Biochemist: The target is the CS1 type fimbrial major subunit from Erwiniaceae: MIFTSAAHAYQADITVTSTIDPTAGITMSDGSALPKSIDMNYTPGKGLNSYSDQVKLWTNGDYDMKVRLANTPQLMDVSGINTIPLMVKLNNTELNTTDTTYNFSQLFPSGNIDQGSNSMPLLIKQANATQAFVAGNYSGMVSMVISQATTKDGK

The starting design is a 63-residue minibinder: DEVYVVRIEILARNNNDNDKDVKLIDEKEEVDGDIYRYRVKLGDATVYYEVRADGSAERVRVD

Folding the sequences together gives this model.
């Protein structure tokens, strides 16, 4: 039936076109999505391996941008007793649960927002690389919360 | 609050008994649309996180 094909097309078009035009975003520098999970494998004598890659921020305006973590970054083992503190840096600035502001002119030096910001490093690492910790399997979530500020270059 | 939330599950293995799976199984939106549920395999255990609209995550169950 023509409606069945049209229904699939309607759903796809409506889902893709009507709901995704965010006022803020983040991608890998090549425009792809950030990974949903990463492995920070343990290296004997060195601790957990860091994750680092180049990312871009996206905006639809000319306001400064704010980034914060939703939680203090850490890993927990299965028991929930043992934790490994993490550190997250964006563009060489440590993030925490309060907003970090990035000036528009630093992110978009030409003023052109069409291709995203300058590339910048996202680093996730063990907060204290020499800290010993209990053997086990660990997991934790890093949630970045990104928005437009109400300022333009700090004003 | 117009915010964009990106969530990355970090997985780490720190033991010599390492043939067990350590991976993100899936994520799915709860029925009410305000909470996402993540399932993570940590060896023989399955850990559940609930993630709220403000991006915060809490471990809520271990099987």
């Amino acid at each position: 039936m023509i409606f069945t094909s049209a229904a699939h097309a309607y759903q796809a078009d409506i889902t893709v076109t009507s709901t995704i035009d965010p006022t803020a975003g983040i991608t890998m520098s090549d425009g792809s999505a950030l990974p949903k999970s990463i492995d920070m494998n343990y290296t004997p004598g060195k601790g957990l391996n860091s994750y680092s890659d180049q990312v871009k921020l996206w905006t639809n305006g000319d306001y400064d941008m704010k980034v914060r973590l939703a939680n203090t970054p850490q890993l927990m083992d299965v028991s929930g007793i043992n934790t490994i503190p993490l550190m997250v840096k964006l563009n060489n600035t440590e993030l925490n649960t309060t907003d970090t502001t990035y000036n528009f002119s630093q992110l978009f030096p030409s003023g052109n927002i069409d291709q995203g910001s300058n590339s910048m490093p996202l680093l996730i690492k063990q907060a204290n690389a020499t800290q010993a910790f209990v053997a086990g399997n660990y997991s934790g979530m890093v949630s970045m919360v990104i928005s437009q500020a109400t300022t333009k270059d700090g004003k | 609050d117009e915010v964009y939330v990106v969530r990355i599950e970090i997985l780490a293995r720190n033991n010599n008994d390492n043939d067990k799976d350590v991976k993100l199984i899936d994520e799915k939106e709860e029925v009410d649309g305000d909470i996402y549920r993540y399932r993570v395999k940590l060896g023989d255990a399955t850990v559940y996180y609930e993630v709220r609209a403000d991006g915060s995550a809490e471990r809520v169950r271990v099987d």

How does it sit?

Structural biologist: Every structure and outcome here is a computational prediction, not a measurement. The binder's first strand lies between two target strands, making backbone hydrogen bonds with Lys36 to Met40 and Gly136 to Ile146. Binder Tyr4, Val6, Ile8 and Ile10 meet largely hydrophobic target residues, while later strands cover target Val78, Ser139 and Met141. Each round is compared with the parent sequence, the best design so far.

Biochemist: What does A12E + V40R + A57L do?

Structural biologist: It is predicted to weaken binding greatly, leaving no reliable pose. Binder Ala12 lay against target Leu48, and Ala57 against target Met141. Larger side chains may not fit there, but the changes can't be separated.

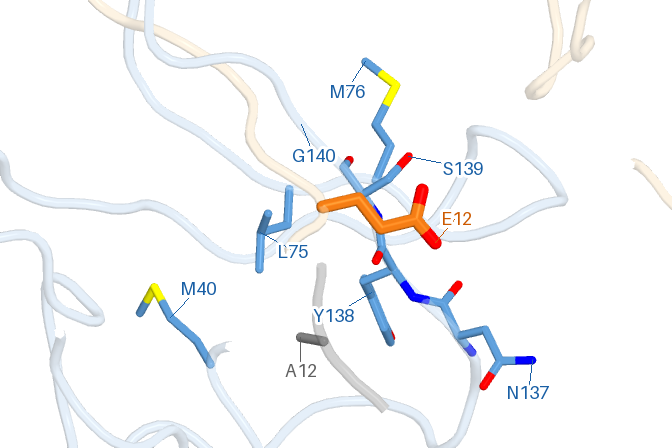
A12E overlaid on the parent pose near target Tyr138, with the old side chain gray, the new orange and target residues blue. The close-ups each come from a single predicted structure, whose polar contacts are dashed; only those that persist from model to model count as bonds in the text.

Biochemist: And E9L + N15G?

Structural biologist: That pair is predicted to be highly advantageous, and becomes the parent sequence. Binder Leu9 keeps the glutamate's backbone bonds to target Lys36 and Ile38 and its contact with Ser37, and adds Met141. A hydrophobic partner plausibly suits that methionine. Binder loop position 15 has no lasting contact either way, though glycine could contribute indirectly.

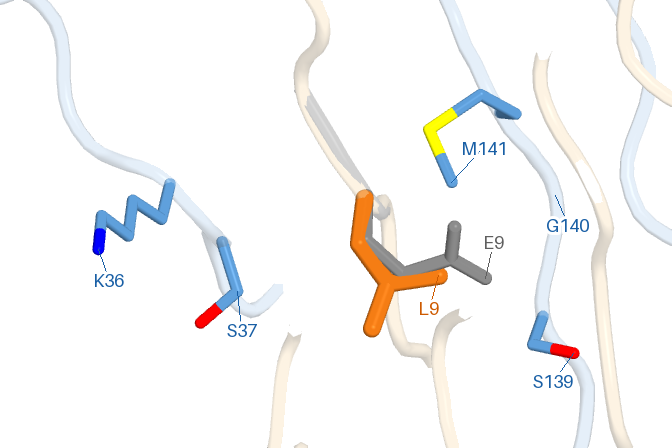
E9L beside target Lys36, Ser37 and Met141.

Biochemist: What about V5L + I10Q + G55H?

Structural biologist: Predicted binding weakens sharply, with no dependable pose. Binder Ile10 filled a pocket of target Ile38, Met40, Leu75, Leu86, Ile124 and Val142, where a polar amide would probably be costly. Histidine might also disturb binder Gly55's backbone bond to target Ser143.

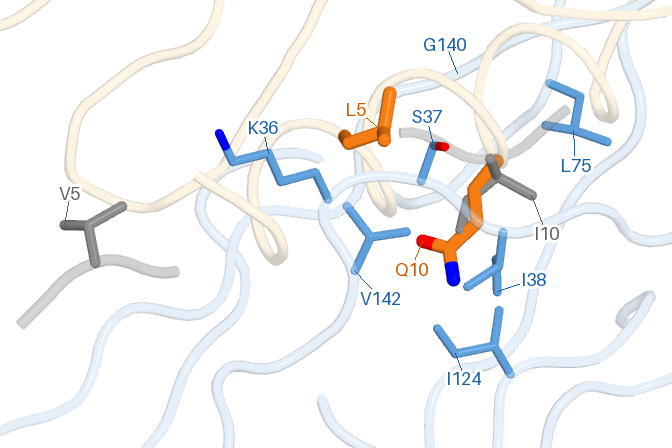
I10Q and V5L overlaid on the parent pose, with target Ile38, Leu75 and Val142.

Biochemist: Next is E2D + R7L + L42G.

Structural biologist: This is predicted to be damaging. Binder Leu7 gains contact with target Ser143, but Asp2 loses the hydrogen bond to target Thr23. Binder Leu42 covered target Val78 and Asn137 to Ser139, a patch that glycine, lacking a side chain, only grazes.

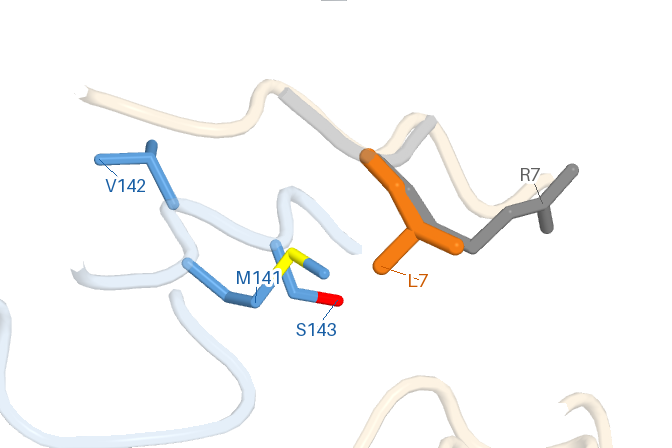
R7L beside target Met141, Val142 and Ser143.

Biochemist: How does A12Q + R13Q + G43A fare?

Structural biologist: It is predicted to weaken binding substantially. Binder Gln12 retains alanine's contacts and adds side-chain contact with target Tyr138, but Gln13 loses arginine's backbone bond to target Tyr42. Binder Ala14's predecessor aside, the nearby Asn14 also leaves target Tyr42 and Phe133, suggesting this end of the strand sits less well.

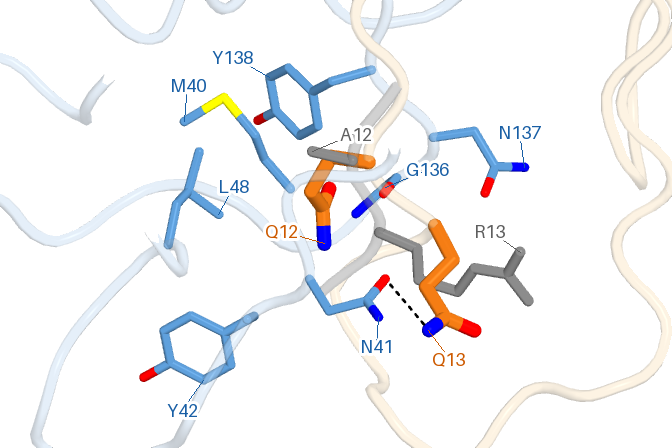
A12Q and R13Q near target Tyr42, Leu48 and Tyr138.

Biochemist: And I10L + L11Y + A12D?

Structural biologist: The prediction is severely damaging. The strand slips: binder Leu10 leaves the pocket and takes over position 11's backbone bonds to target Ile38 and Met40. Binder Tyr11 takes position 12's place against target Leu48 and Tyr138, leaving Asp12 with little contact. Avoiding a buried charge could favor that shift.

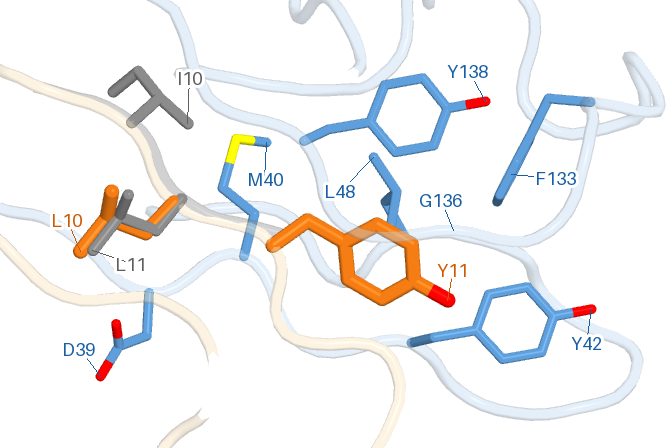
I10L and L11Y with target Met40, Leu48 and Tyr138.

Biochemist: What happens with L42Y + V51D?

Structural biologist: Binding is predicted to weaken markedly. Binder Tyr42 keeps most of leucine's contacts and hydrogen-bonds to the backbone of target Tyr138. Binder Asp51, however, loses valine's contact with target Met141, and carboxylate is probably a poor neighbor for that greasy side chain.

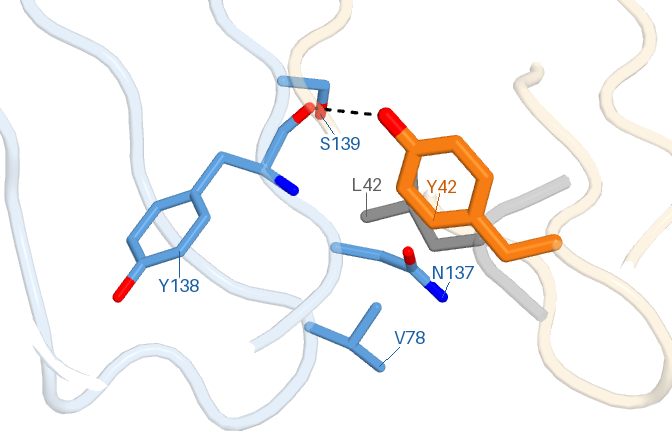
L42Y beside target Val78, Asn137, Tyr138 and Ser139.

Biochemist: Then E2N + I10T + L11K?

Structural biologist: These are predicted to be very damaging, although binder Lys11 gains a salt bridge to target Asp39. Binder Thr10, smaller and more polar than isoleucine, no longer reaches target Ile124 or Val142, so an underfilled pocket may outweigh that gain. Binder Asn2 also loses the bond to target Thr23.

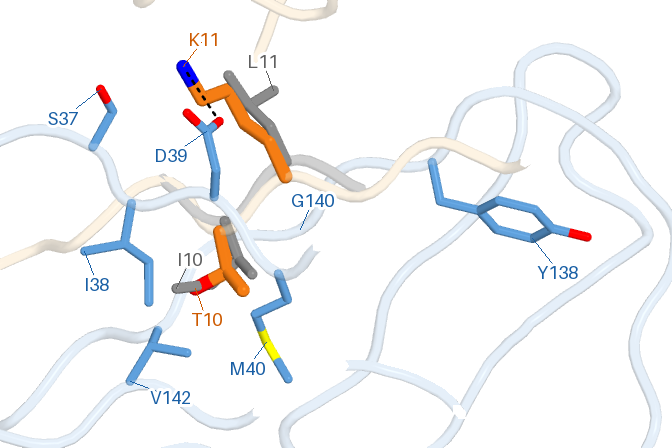
I10T and L11K near target Ile38, Asp39 and Val142.

Biochemist: What of L11F + L24I + A45P?

Structural biologist: Predicted binding is much weaker. Binder Phe11 adds contacts with target Ser37 and Ser139, position 24 moves from target Ser37 to Lys36, and Pro45 still meets target Val78. Contacts explain little here, though proline, lacking a backbone NH, may strain the binder's fourth strand.

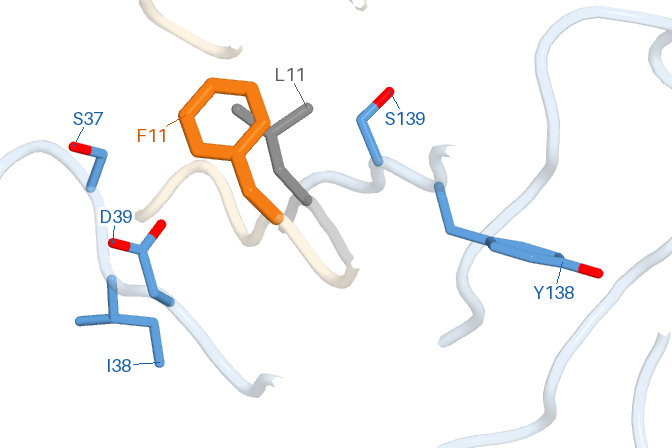
L11F beside target Ser37, Asp39 and Ser139.

Biochemist: And R13D + L42F?

Structural biologist: Together they are predicted to be strongly damaging. Both binder positions keep their contacts, but binder Ala45 loses target Val78, and Tyr49 loses packing against target Ser139 and Met141. The ring may displace its neighbors, or the charge reversal may matter.

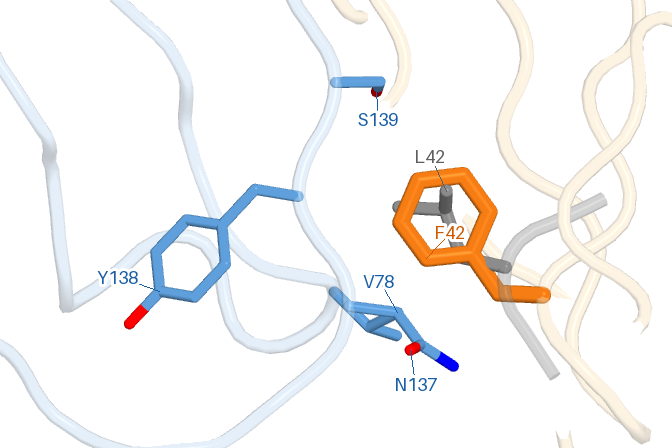
L42F against target Val78, Asn137, Tyr138 and Ser139.

Biochemist: How about V22M + L24M?

Structural biologist: That is predicted to weaken binding. Binder Met22 meets target Asn137 as valine did, and Met24 trades target Ser37 for Lys36. Binder Val51 loses target Met141, so these flexible side chains may support the sheet less well.

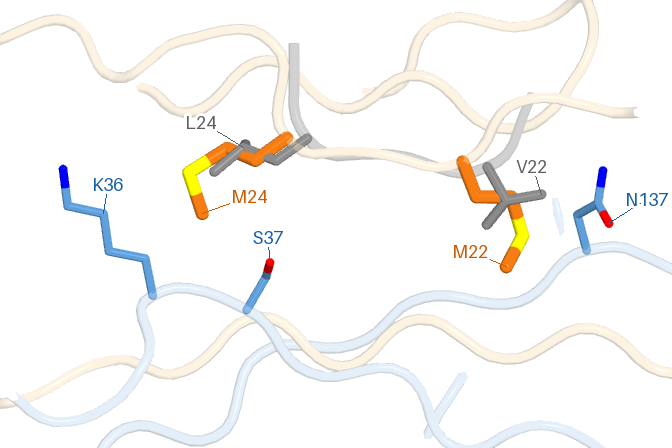
L24M and V22M with target Lys36, Ser37 and Asn137.

Biochemist: What does D1S + V3E + N14A give?

Structural biologist: It is predicted to strengthen binding, and becomes the parent sequence. Binder Glu3 keeps valine's contact with target Val145 and adds a salt bridge to Arg68. Binder Ala14 retains the backbone bond to target Gly136 and contact with Phe133, exchanging Tyr42 and Ala135 for Tyr138; a methyl plausibly suits those rings. Binder Ser1 makes only glancing contact. No single change can take the credit.

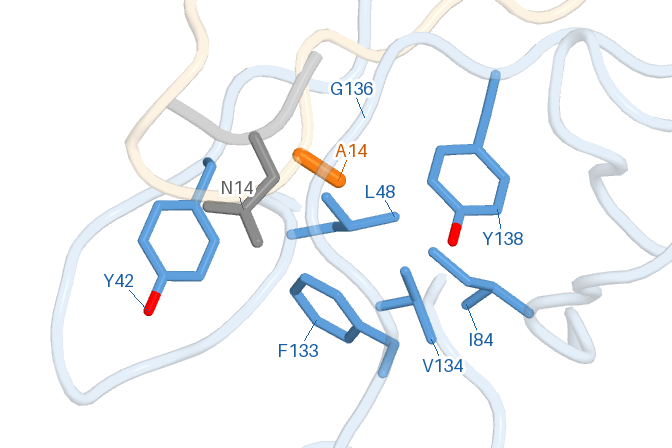
N14A among target Tyr42, Phe133, Gly136 and Tyr138.

Biochemist: And R7H + D17V + S56T?

Structural biologist: The set is predicted to be damaging. Where arginine only brushed the target, binder His7 contacts target Met141 and hydrogen-bonds to Ser143. Binder Val17 gains target Ala135 and Gly136, while Thr56 stays peripheral. These contacts don't account for the decline.

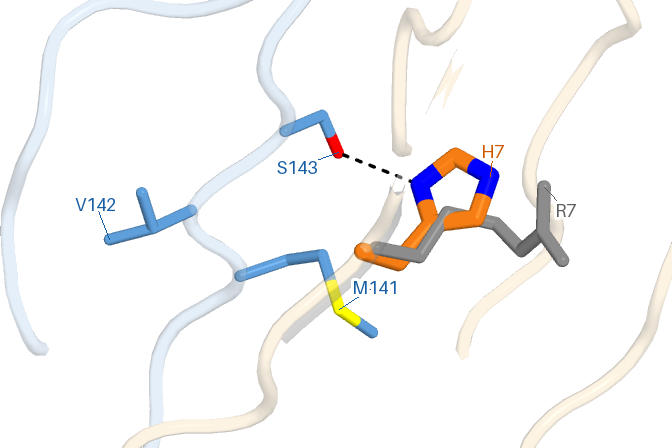
R7H beside target Met141, Val142 and Ser143.

Biochemist: What about E2P + D17V?

Structural biologist: Predicted binding weakens drastically, and no trustworthy pose remains. Binder Glu2 and Asp17 had only slight target contact, so lost contacts are an unlikely cause. Proline might restrict the backbone leading into the first strand.

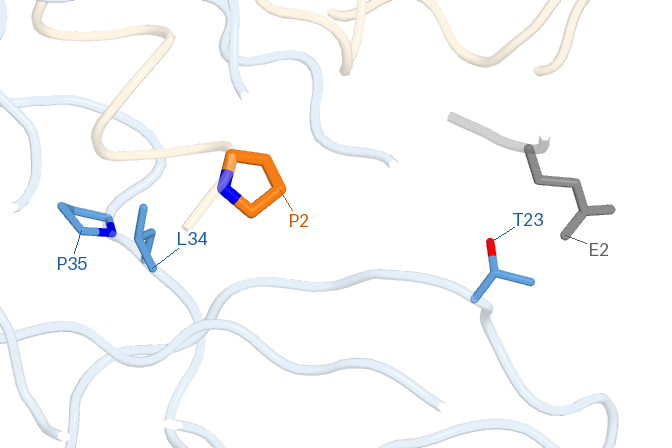
E2P overlaid on the parent pose, with target Thr23, Leu34 and Pro35.

Biochemist: Next, A45W + A57K + R59Y?

Structural biologist: This is predicted to be heavily damaging. Binder Trp45 still meets target Val78, but Lys57 loses alanine's contacts with target Asn71 and Met141. Binder Tyr59 loses arginine's contact with target Met76 and its hydrogen bonds to the Asp77 and Val78 backbone. The fifth strand seems to lose its hold.

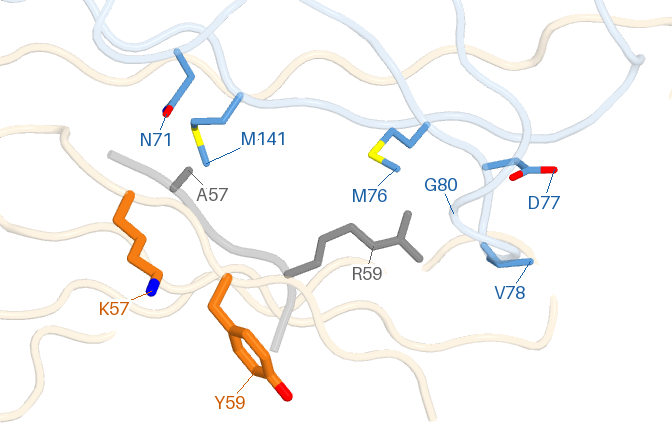
R59Y and A57K near target Asn71, Met76, Asp77 and Met141.

Biochemist: And R7H + D17V by themselves?

Structural biologist: They are predicted to weaken binding, so the earlier decline didn't require S56T. Binder His7 and Val17 make the same new contacts, while binder Val51 loses target Met141 and Gly55 loses target Asn71. A pose survives with Val17, which points toward proline in the previous collapse.

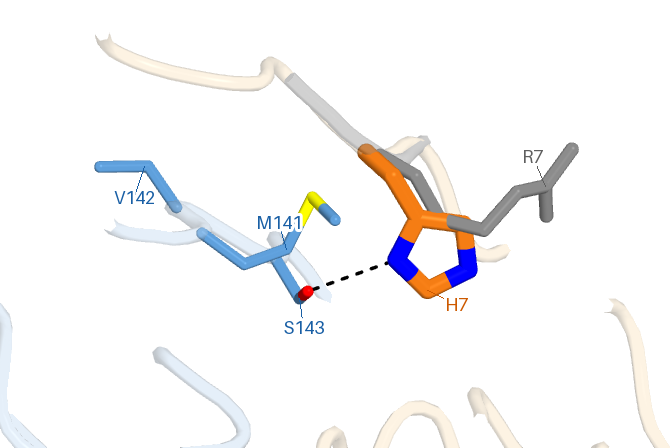
R7H with target Met141, Val142 and Ser143.

Biochemist: Which design is best overall?

Structural biologist: The one carrying D1S + V3E + E9L + N14A + N15G, with a confident interface and predicted binding far stronger than at the start: SEEYVVRILILARAGNDNDKDVKLIDEKEEVDGDIYRYRVKLGDATVYYEVRADGSAERVRVD

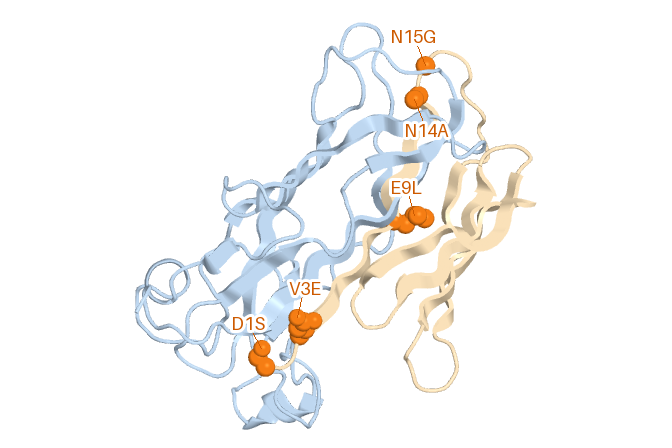
The final complex, with the target pale blue, the binder pale orange and side chains differing from the start as orange spheres.

Biochemist: So what does this target want?

Structural biologist: The predictions favor a strand bonded along both edges, with binder Tyr4, Val6, Ile8 and Ile10 against the target's hydrophobic groove. They favor isoleucine at binder position 10, small side chains at 12 and 14, leucine at 9 near target Met141, and glutamate at 3 near target Arg68. Behind that strand, binder Leu42, Tyr49, Val51 and Ala57 supply packing, and Arg59 bonds to the target backbone.

They disfavor polar residues at binder positions 10 and 12, charges at 51 and 57, glycine or aromatics at 42, and proline at 2 or 45. These changes came in groups, so each preference is an inference, and extra contacts alone often fail to improve predicted binding.